Side-chain substitutions in a nanobody designed against TusB

The site on protein TusB from Endozoicomonadaceae bacterium Pac_P3-11-1 posed a problem of mixed chemistry. Exposed backbone groups needed hydrogen-bond partners, while nonpolar side chains lay among acidic and basic ones. A binder had to cover the nonpolar surface without leaving the polar groups unsatisfied.

Target sequence: MNTLHIVNKPGSPLALCQRAILPDDGILFIEDGVYCIKENLDDMKNLTQEQSIYCLKTDCQARGIVTIHPHISVIDYDIFVTLSCQYDQVISWF

Starting nanobody (VHH) sequence: DVQLVESGGGLVQPGGSLRLSCAASESFFSGKNMAWYRQGPGEQRELVAVITDKGKATYADSVKGRFTISRDNAKNMVYLLMSNLRPEDTAVYYCNRDNKPPWGQGTQVTVSS

Predicted structure:
Amino acid sequence: MNTLHIVNKPGSPLALCQRAILPDDGILFIEDGVYCIKENLDDMKNLTQEQSIYCLKTDCQARGIVTIHPHISVIDYDIFVTLSCQYDQVISWF
Amino acid sequence: DVQLVESGGGLVQPGGSLRLSCAASESFFSGKNMAWYRQGPGEQRELVAVITDKGKATYADSVKGRFTISRDNAKNMVYLLMSNLRPEDTAVYYCNRDNKPPWGQGTQVTVSS
């Protein structure tokens, strides 16, 4: 069973997601969650090695997130819908 | 051991077309959804097209109507046909299955007059 985790801000949502996330899960940063790319990503549970990591294009653009991280890919809404269908479940951490 | 080889990039004029190819090992490819990504100069990598193991394709808005992803499961190949190319399509293009290592070296596409 593979899960897509959606995180909308740093702090408790990210921390709870880290406790639940498993190998082969994906994580998508949306809204203020895109700030996690700058502040938190390098120290989290090997997320950069074991999980598919995405951020939403419009939220990154709106917040001026231009940081290049080798393990993250930017996706738009149409790709997000398709990716969410490829997982067995979606869990939101807001 | 080489898992992925992208090819078919080059220099093309605006409005032109290119066809990219991705050769993958069977273990990397078989039964998996595959995707094309691109990374322009100084930019974060973007996922531009996905194709399921059954052949259903989805595209990012930035390329919809201009790019076509396809696959040949007997040959473990994925293709990206790019039409009506624009300067903003300039990037290194990569194929992958789940946005994780291993990555190929990519293939450079440059759209310039």

All structures and binding effects described here were computed predictions, not measurements. Residues were numbered sequentially along each chain, not by an antibody scheme.

In the starting model, binder framework residues Gln44 to Leu47 lay along the target segment from Ile68 to Ile75. Binder Glu46 and Lys64 formed salt bridges with target Lys57 and Asp78, respectively, and the loops CDR1, CDR2 and CDR3 added further contacts. Each variant was built on the best design so far and compared with it.

Introducing lysine in place of Asn33 in CDR1 and leucine in place of Val50 in CDR2 greatly lowered the binder's predicted affinity. Asn33 had rested against target Gln86, which the lysine only grazed, and the leucine remained as peripheral as the valine. Binder Gln44 also lost its hydrogen bonds to the target backbone at His69 and Ile72. The longer side chains may have shifted the framework, at a cost that new CDR3 packing did not repay.

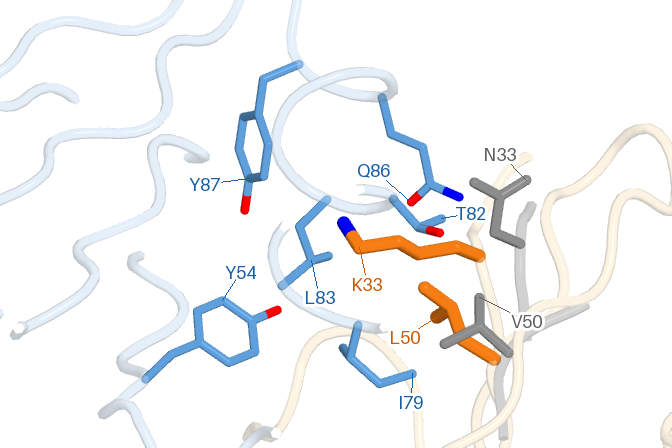
Lysine in place of Asn33 and leucine in place of Val50 near target Thr82, Leu83 and Gln86, with old side chains gray, new ones orange and target residues blue. These views use one predicted model apiece and draw its polar contacts as dashes; the text counts only contacts that most of the models share.

With arginine in place of Asn33 and glycine in place of Asn99 in CDR3, the binder was predicted to rank far below the best design so far. The arginine hydrogen-bonded to target Tyr87 instead of lying against Gln86. Asn99 had packed against target Tyr54 and hydrogen-bonded to Ser73 and the Ile53 backbone. Glycine, which has no side chain, kept none of these interactions, and binder Arg45 also lost its bond to target Ser73.

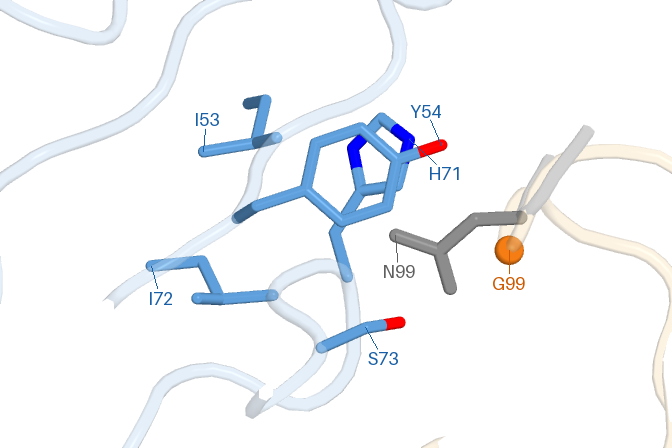
Glycine in place of Asn99, with target Ile53, Tyr54 and Ser73.

The variant with isoleucine in place of Thr58 and phenylalanine in place of Tyr59, both in CDR2, was dropped, as it was predicted to bind far worse. Thr58 had both packed against and hydrogen-bonded to target Thr82, whereas Tyr59 had only brushed the target. Each substitution removed a hydroxyl group, but the complex could not be modelled reliably enough to show the consequences.

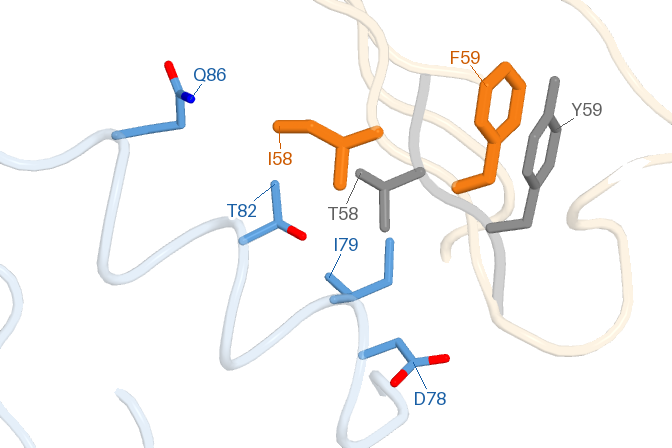
Isoleucine in place of Thr58 and phenylalanine in place of Tyr59, with target Asp78, Ile79 and Thr82.

Putting arginine in place of Tyr59 and glycine in place of Asp98 in CDR3 sharply reduced computed affinity. Asp98 had bonded to target Ser52 through its backbone, which glycine could in principle still do. Added loop flexibility or the new charge in CDR2 may have interfered, although no dependable pose emerged to test either idea.

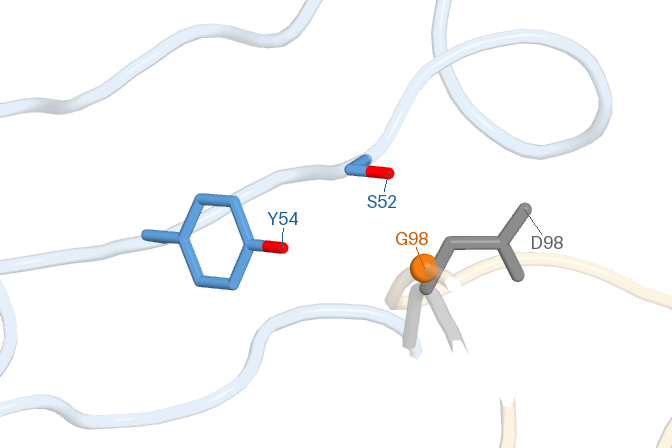
Glycine in place of Asp98, with target Ser52 and Tyr54.

With glutamate in place of Asn33 and arginine in place of Asp98, predicted binding fell far short of the best design so far. The original residues had contacted target Gln86 and Ser52, respectively. Both replacements were longer, and one added a charge while the other reversed one. The binder's placement became too uncertain to assign new contacts.

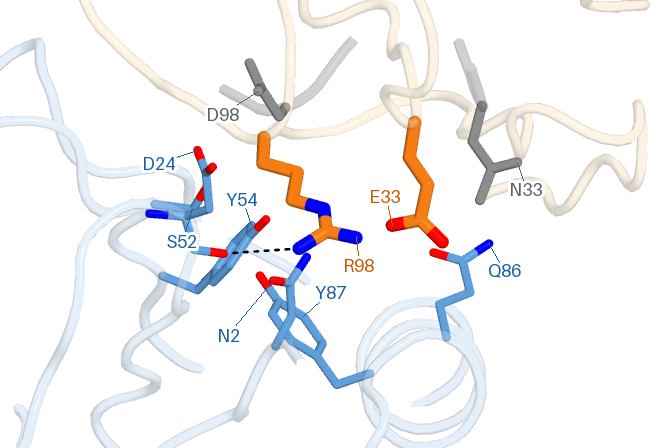
Glutamate in place of Asn33 and arginine in place of Asp98, with target Asp24, Ser52 and Gln86.

The variant carrying valine in place of Asp98 and tyrosine in place of Asn99 was set aside, with much weaker binding expected. A branched side chain and a large ring replaced small polar residues that had met the target strand from Ser52 to Tyr54. Crowding was a possible cause, but no credible bound arrangement was obtained.

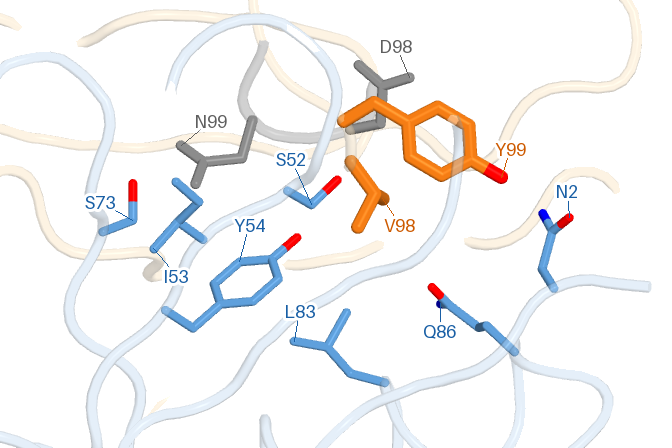
Valine in place of Asp98 and tyrosine in place of Asn99, overlaid on the earlier design's pose, with target Ser52, Tyr54 and Ser73.

Introducing arginine in place of Tyr59 and asparagine in place of Asp98 lowered predicted affinity by a wide margin. Asparagine nearly preserved the shape of the residue beside target Ser52, yet the pose was unresolved, as it had been with glycine. Flexibility alone therefore seemed a poor explanation for the two results, which shared both the arginine and the loss of the aspartate's charge.

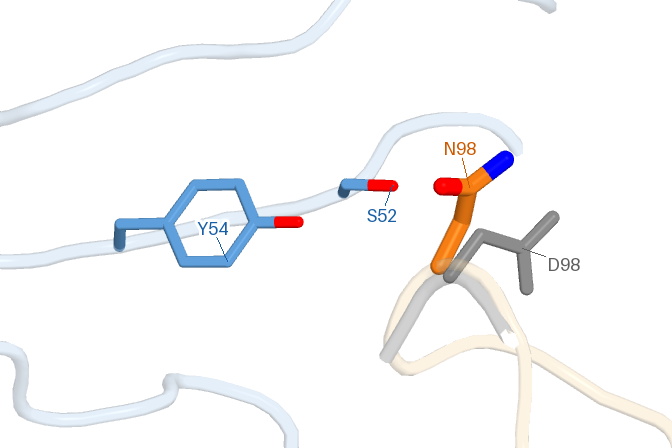
Asparagine in place of Asp98, with target Ser52 and Tyr54.

With methionine in place of Tyr59 and glutamate in place of Asp98, the binder was expected to rank well below the best design so far. The methionine, like the tyrosine, only skimmed the target. The glutamate kept the negative charge and bonded to target Ser52 through its side chain instead of its backbone, while binder Gln44 lost its packing against target Ile72. These modest changes did not readily explain so large a decline.

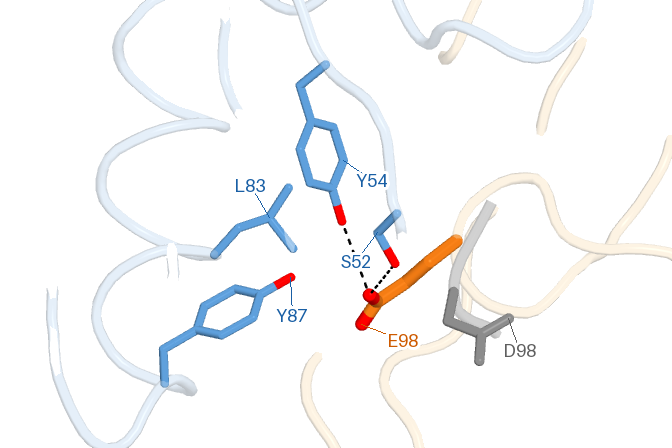
Glutamate in place of Asp98, with target Ser52, Tyr54 and Leu83.

The variant with phenylalanine in place of Asp98 and isoleucine in place of Asn99 was dropped for weaker predicted binding, though the loss was smaller than in the preceding variants. The phenylalanine ring settled against target Leu83, a suitable nonpolar partner, and the backbone bond to target Ser52 passed to binder position 99. These contacts apparently did not make up for those lost with target Ile53, Tyr54 and Ser73.

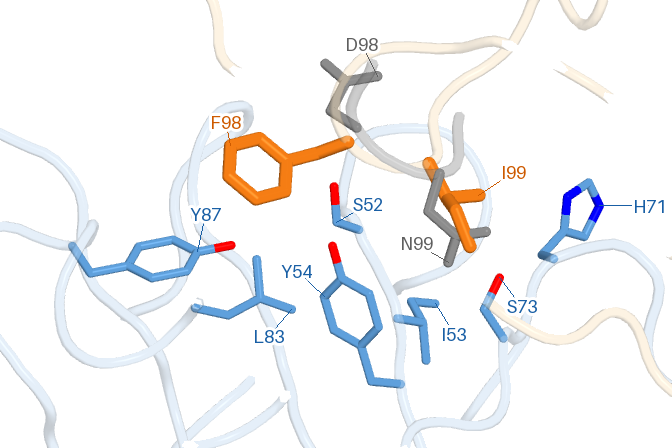
Phenylalanine in place of Asp98 and isoleucine in place of Asn99, with target Ser52, Tyr54 and Leu83.

Putting tyrosine in place of Thr58 and valine in place of Asn99 greatly reduced modelled affinity. The tyrosine was much bulkier than the threonine that had fitted against target Thr82, and the valine side chain could not reproduce the asparagine's hydrogen bonds. Without a trustworthy pose, the structural cause remained open.

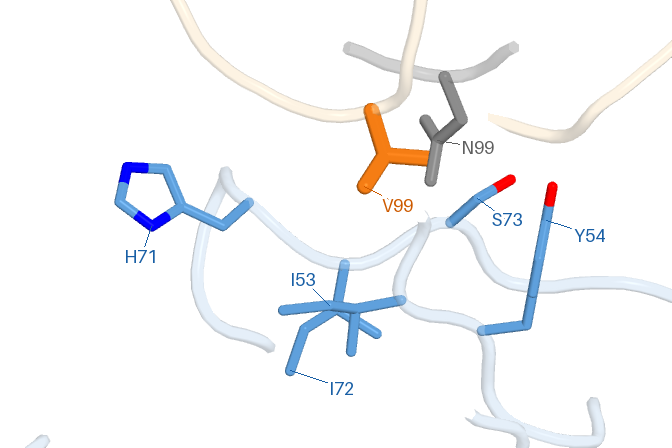
Valine in place of Asn99, with target Ile53, Tyr54 and Ser73.

With serine in place of both Thr58 and Asn99, the binder ranked far behind the best design so far in predicted binding. Ser58 kept the hydrogen bond to target Thr82 and lay against both that residue and Ile79. Ser99 stayed against target Tyr54 without the asparagine's hydrogen bonds, and binder Gln44 no longer packed against target Ile72. Much of the interface survived, so the contacts explained the size of the loss poorly.

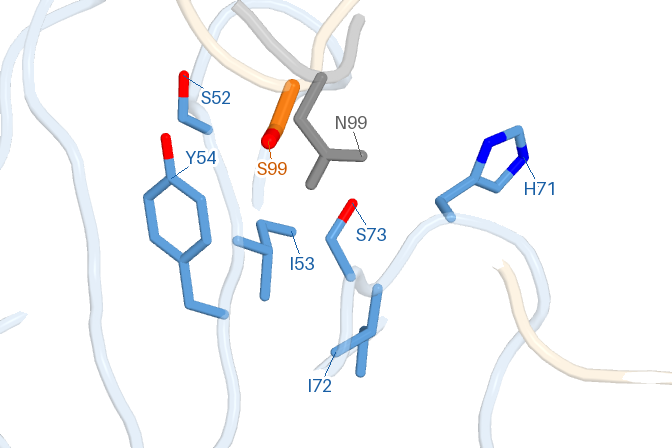
Serine in place of Asn99, with target Ile53, Tyr54 and Ser73.

The variant bearing leucine in place of Asp98 and histidine in place of Lys100 in CDR3 was discarded, its computed binding being far weaker. The leucine reached target Leu83, and the loop backbone gained hydrogen bonds to target Ser52 and Tyr54. However, the shorter, mostly neutral histidine gave up the lysine's salt bridge with target Asp24 and its contacts with Glu50 and Gln51. Binder Arg45 also released target Ser73, and together these losses probably outweighed the gains.

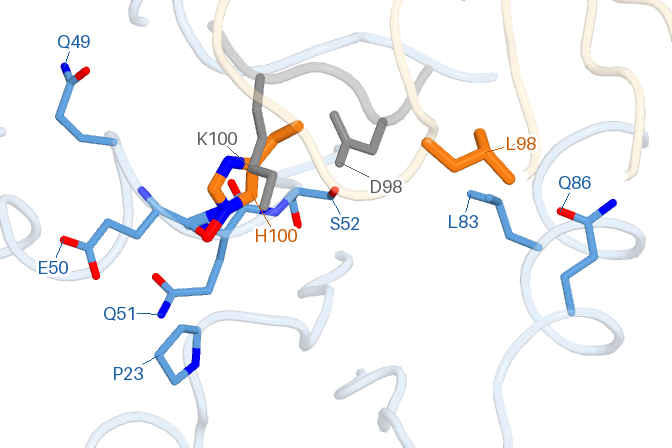
Leucine in place of Asp98 and histidine in place of Lys100, with target Glu50, Gln51, Ser52 and Leu83.

Introducing isoleucine in place of Phe29 and serine in place of Asn33, both in CDR1, raised predicted affinity. Neither residue at position 29 made a lasting contact with the target. The serine hydrogen-bonded to target Gln86, where the asparagine had only packed, and binder Val50 came to rest against target Thr82. A short hydroxyl side chain may have allowed a closer fit, although an indirect effect of Ile29 could not be excluded. Both substitutions were carried forward.

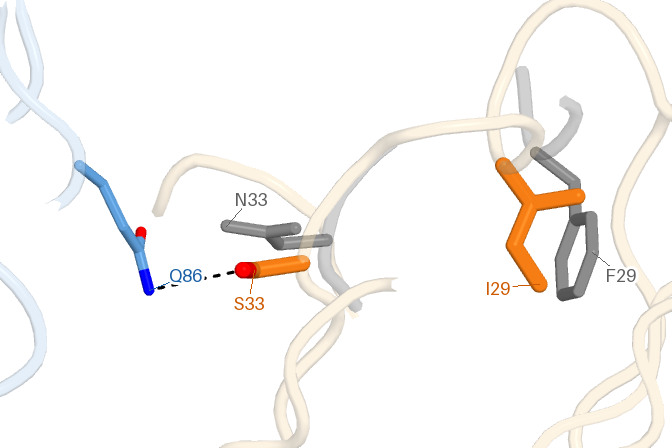
Isoleucine in place of Phe29 and serine in place of Asn33, with target Gln86.

With isoleucine in place of Thr58 and histidine in place of Asn99, the binder was predicted to rank far below the new best design so far. In that design, Thr58 had packed against target Asp78, Ile79 and Thr82 and hydrogen-bonded to the last. The isoleucine, lacking a hydroxyl, kept only the Thr82 packing. The histidine still met target Tyr54 but exchanged the asparagine's hydrogen bonds for a backbone bond to target Ser52. Binder Arg45 and Val50 also lost contacts, suggesting a wider disturbance.

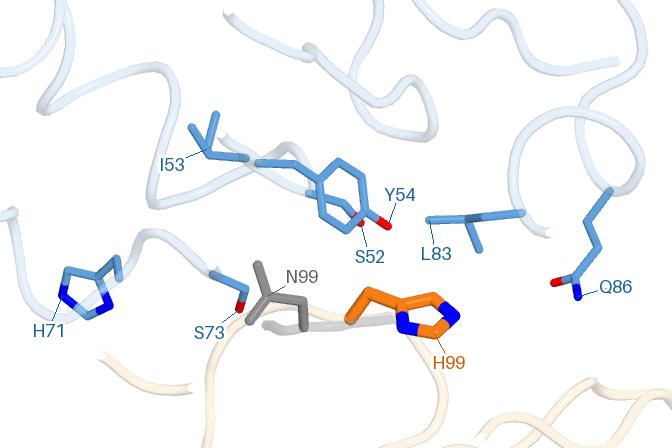
Histidine in place of Asn99, with target Ser52, Tyr54 and Ser73.

The variant with phenylalanine in place of both Thr58 and Tyr59 was dropped, as it was expected to bind much less well. The ring at position 58 could not hydrogen-bond to target Thr82 and may have been too large for the space beside it. Tyr59 had made only glancing contacts. No reliable pose was found for the variant.

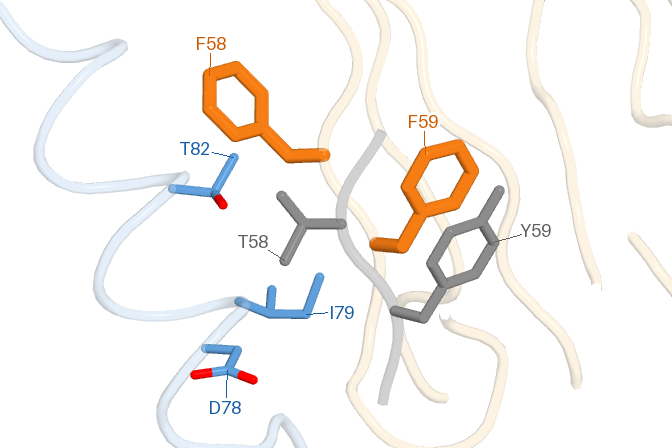
Phenylalanine in place of Thr58 and Tyr59, with target Asp78, Ile79 and Thr82.

Putting aspartate in place of Asn99 and phenylalanine in place of Lys100 steeply lowered computed affinity. Together they removed the positive partner of target Asp24 and added a negative charge where the asparagine had bonded to the target backbone. An electrostatic mismatch was plausible, but the binder could not be positioned with any certainty.

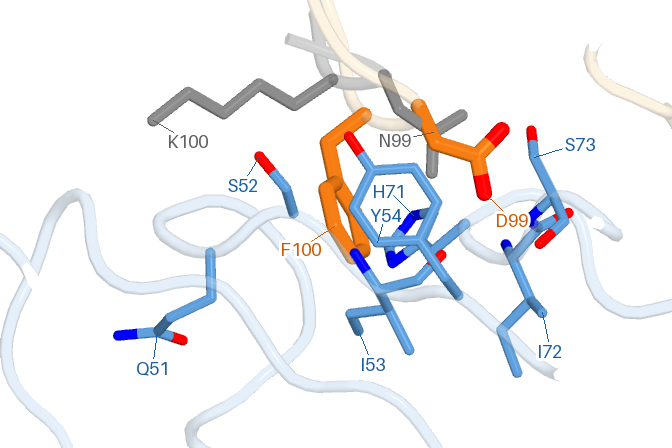
Aspartate in place of Asn99 and phenylalanine in place of Lys100, overlaid on the earlier design's pose, with target Gln51, Ile53, Tyr54 and Ser73.

With serine in place of Lys54 in CDR2 and alanine in place of Asn99, the binder was predicted to rank above the best design so far, and both substitutions were kept. The alanine retained the packing against target Tyr54 without the hydrogen bonds to Ile53 and Ser73, so those bonds were dispensable in this setting. A methyl group may have covered the ring without the cost of burying a polar side chain. Binder position 54 had no persistent target contact before or after, but its contribution could not be separated from the alanine's.

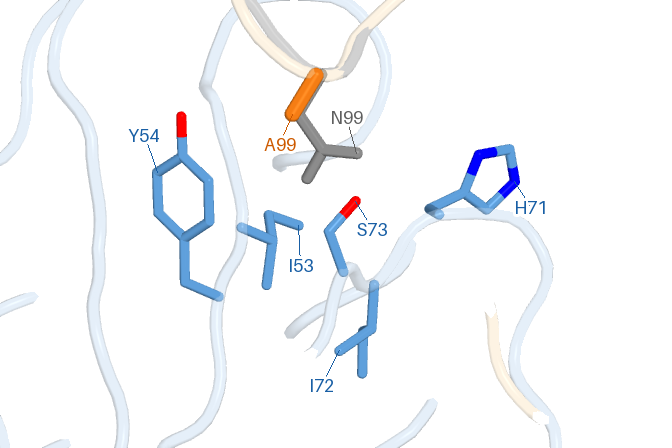
Alanine in place of Asn99, with target Ile53, Tyr54 and Ser73.

The best design overall combined Ile29, Ser33, Ser54 and Ala99. It was predicted to bind far better than the starting nanobody, and its interface was modelled with confidence.

Final sequence: DVQLVESGGGLVQPGGSLRLSCAASESFISGKSMAWYRQGPGEQRELVAVITDSGKATYADSVKGRFTISRDNAKNMVYLLMSNLRPEDTAVYYCNRDAKPPWGQGTQVTVSS

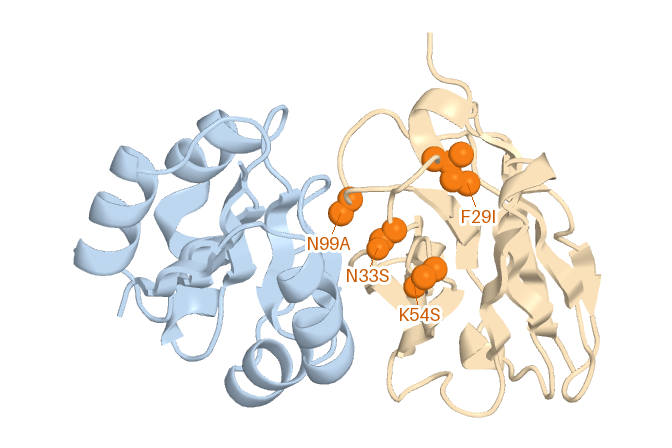
The whole final complex, with the target pale blue, the binder pale orange and side chains that differ from the start as orange spheres.

The predictions favored a binder that engaged TusB extensively through its framework. Binder Gln44, Arg45 and Leu47 hydrogen-bonded to the target backbone between His69 and Val74, Leu47 covered target Ile75 and Ile79, and binder Tyr37 rested on target Ser73. The acidic Glu46 and basic Lys64 of the binder complemented target Lys57 and Asp78. These positions were never varied, so their importance was inferred from contacts alone.

In the binder's loops, the predictions favored a small hydrogen-bonding residue at position 33 for target Gln86, valine at 50 and threonine at 58 for target Thr82, aspartate at 98 with its backbone bonded to target Ser52, alanine at 99 against target Tyr54, and lysine at 100 for target Asp24. They disfavored variants with long charged residues at 33, bulky or branched residues at 99, or any tested replacement at 58, 59, 98 or 100. Small size alone did not suffice at 99, since glycine and serine both appeared in variants with far weaker predicted binding. Because every substitution was tested with a partner, these preferences applied most securely to the combinations examined.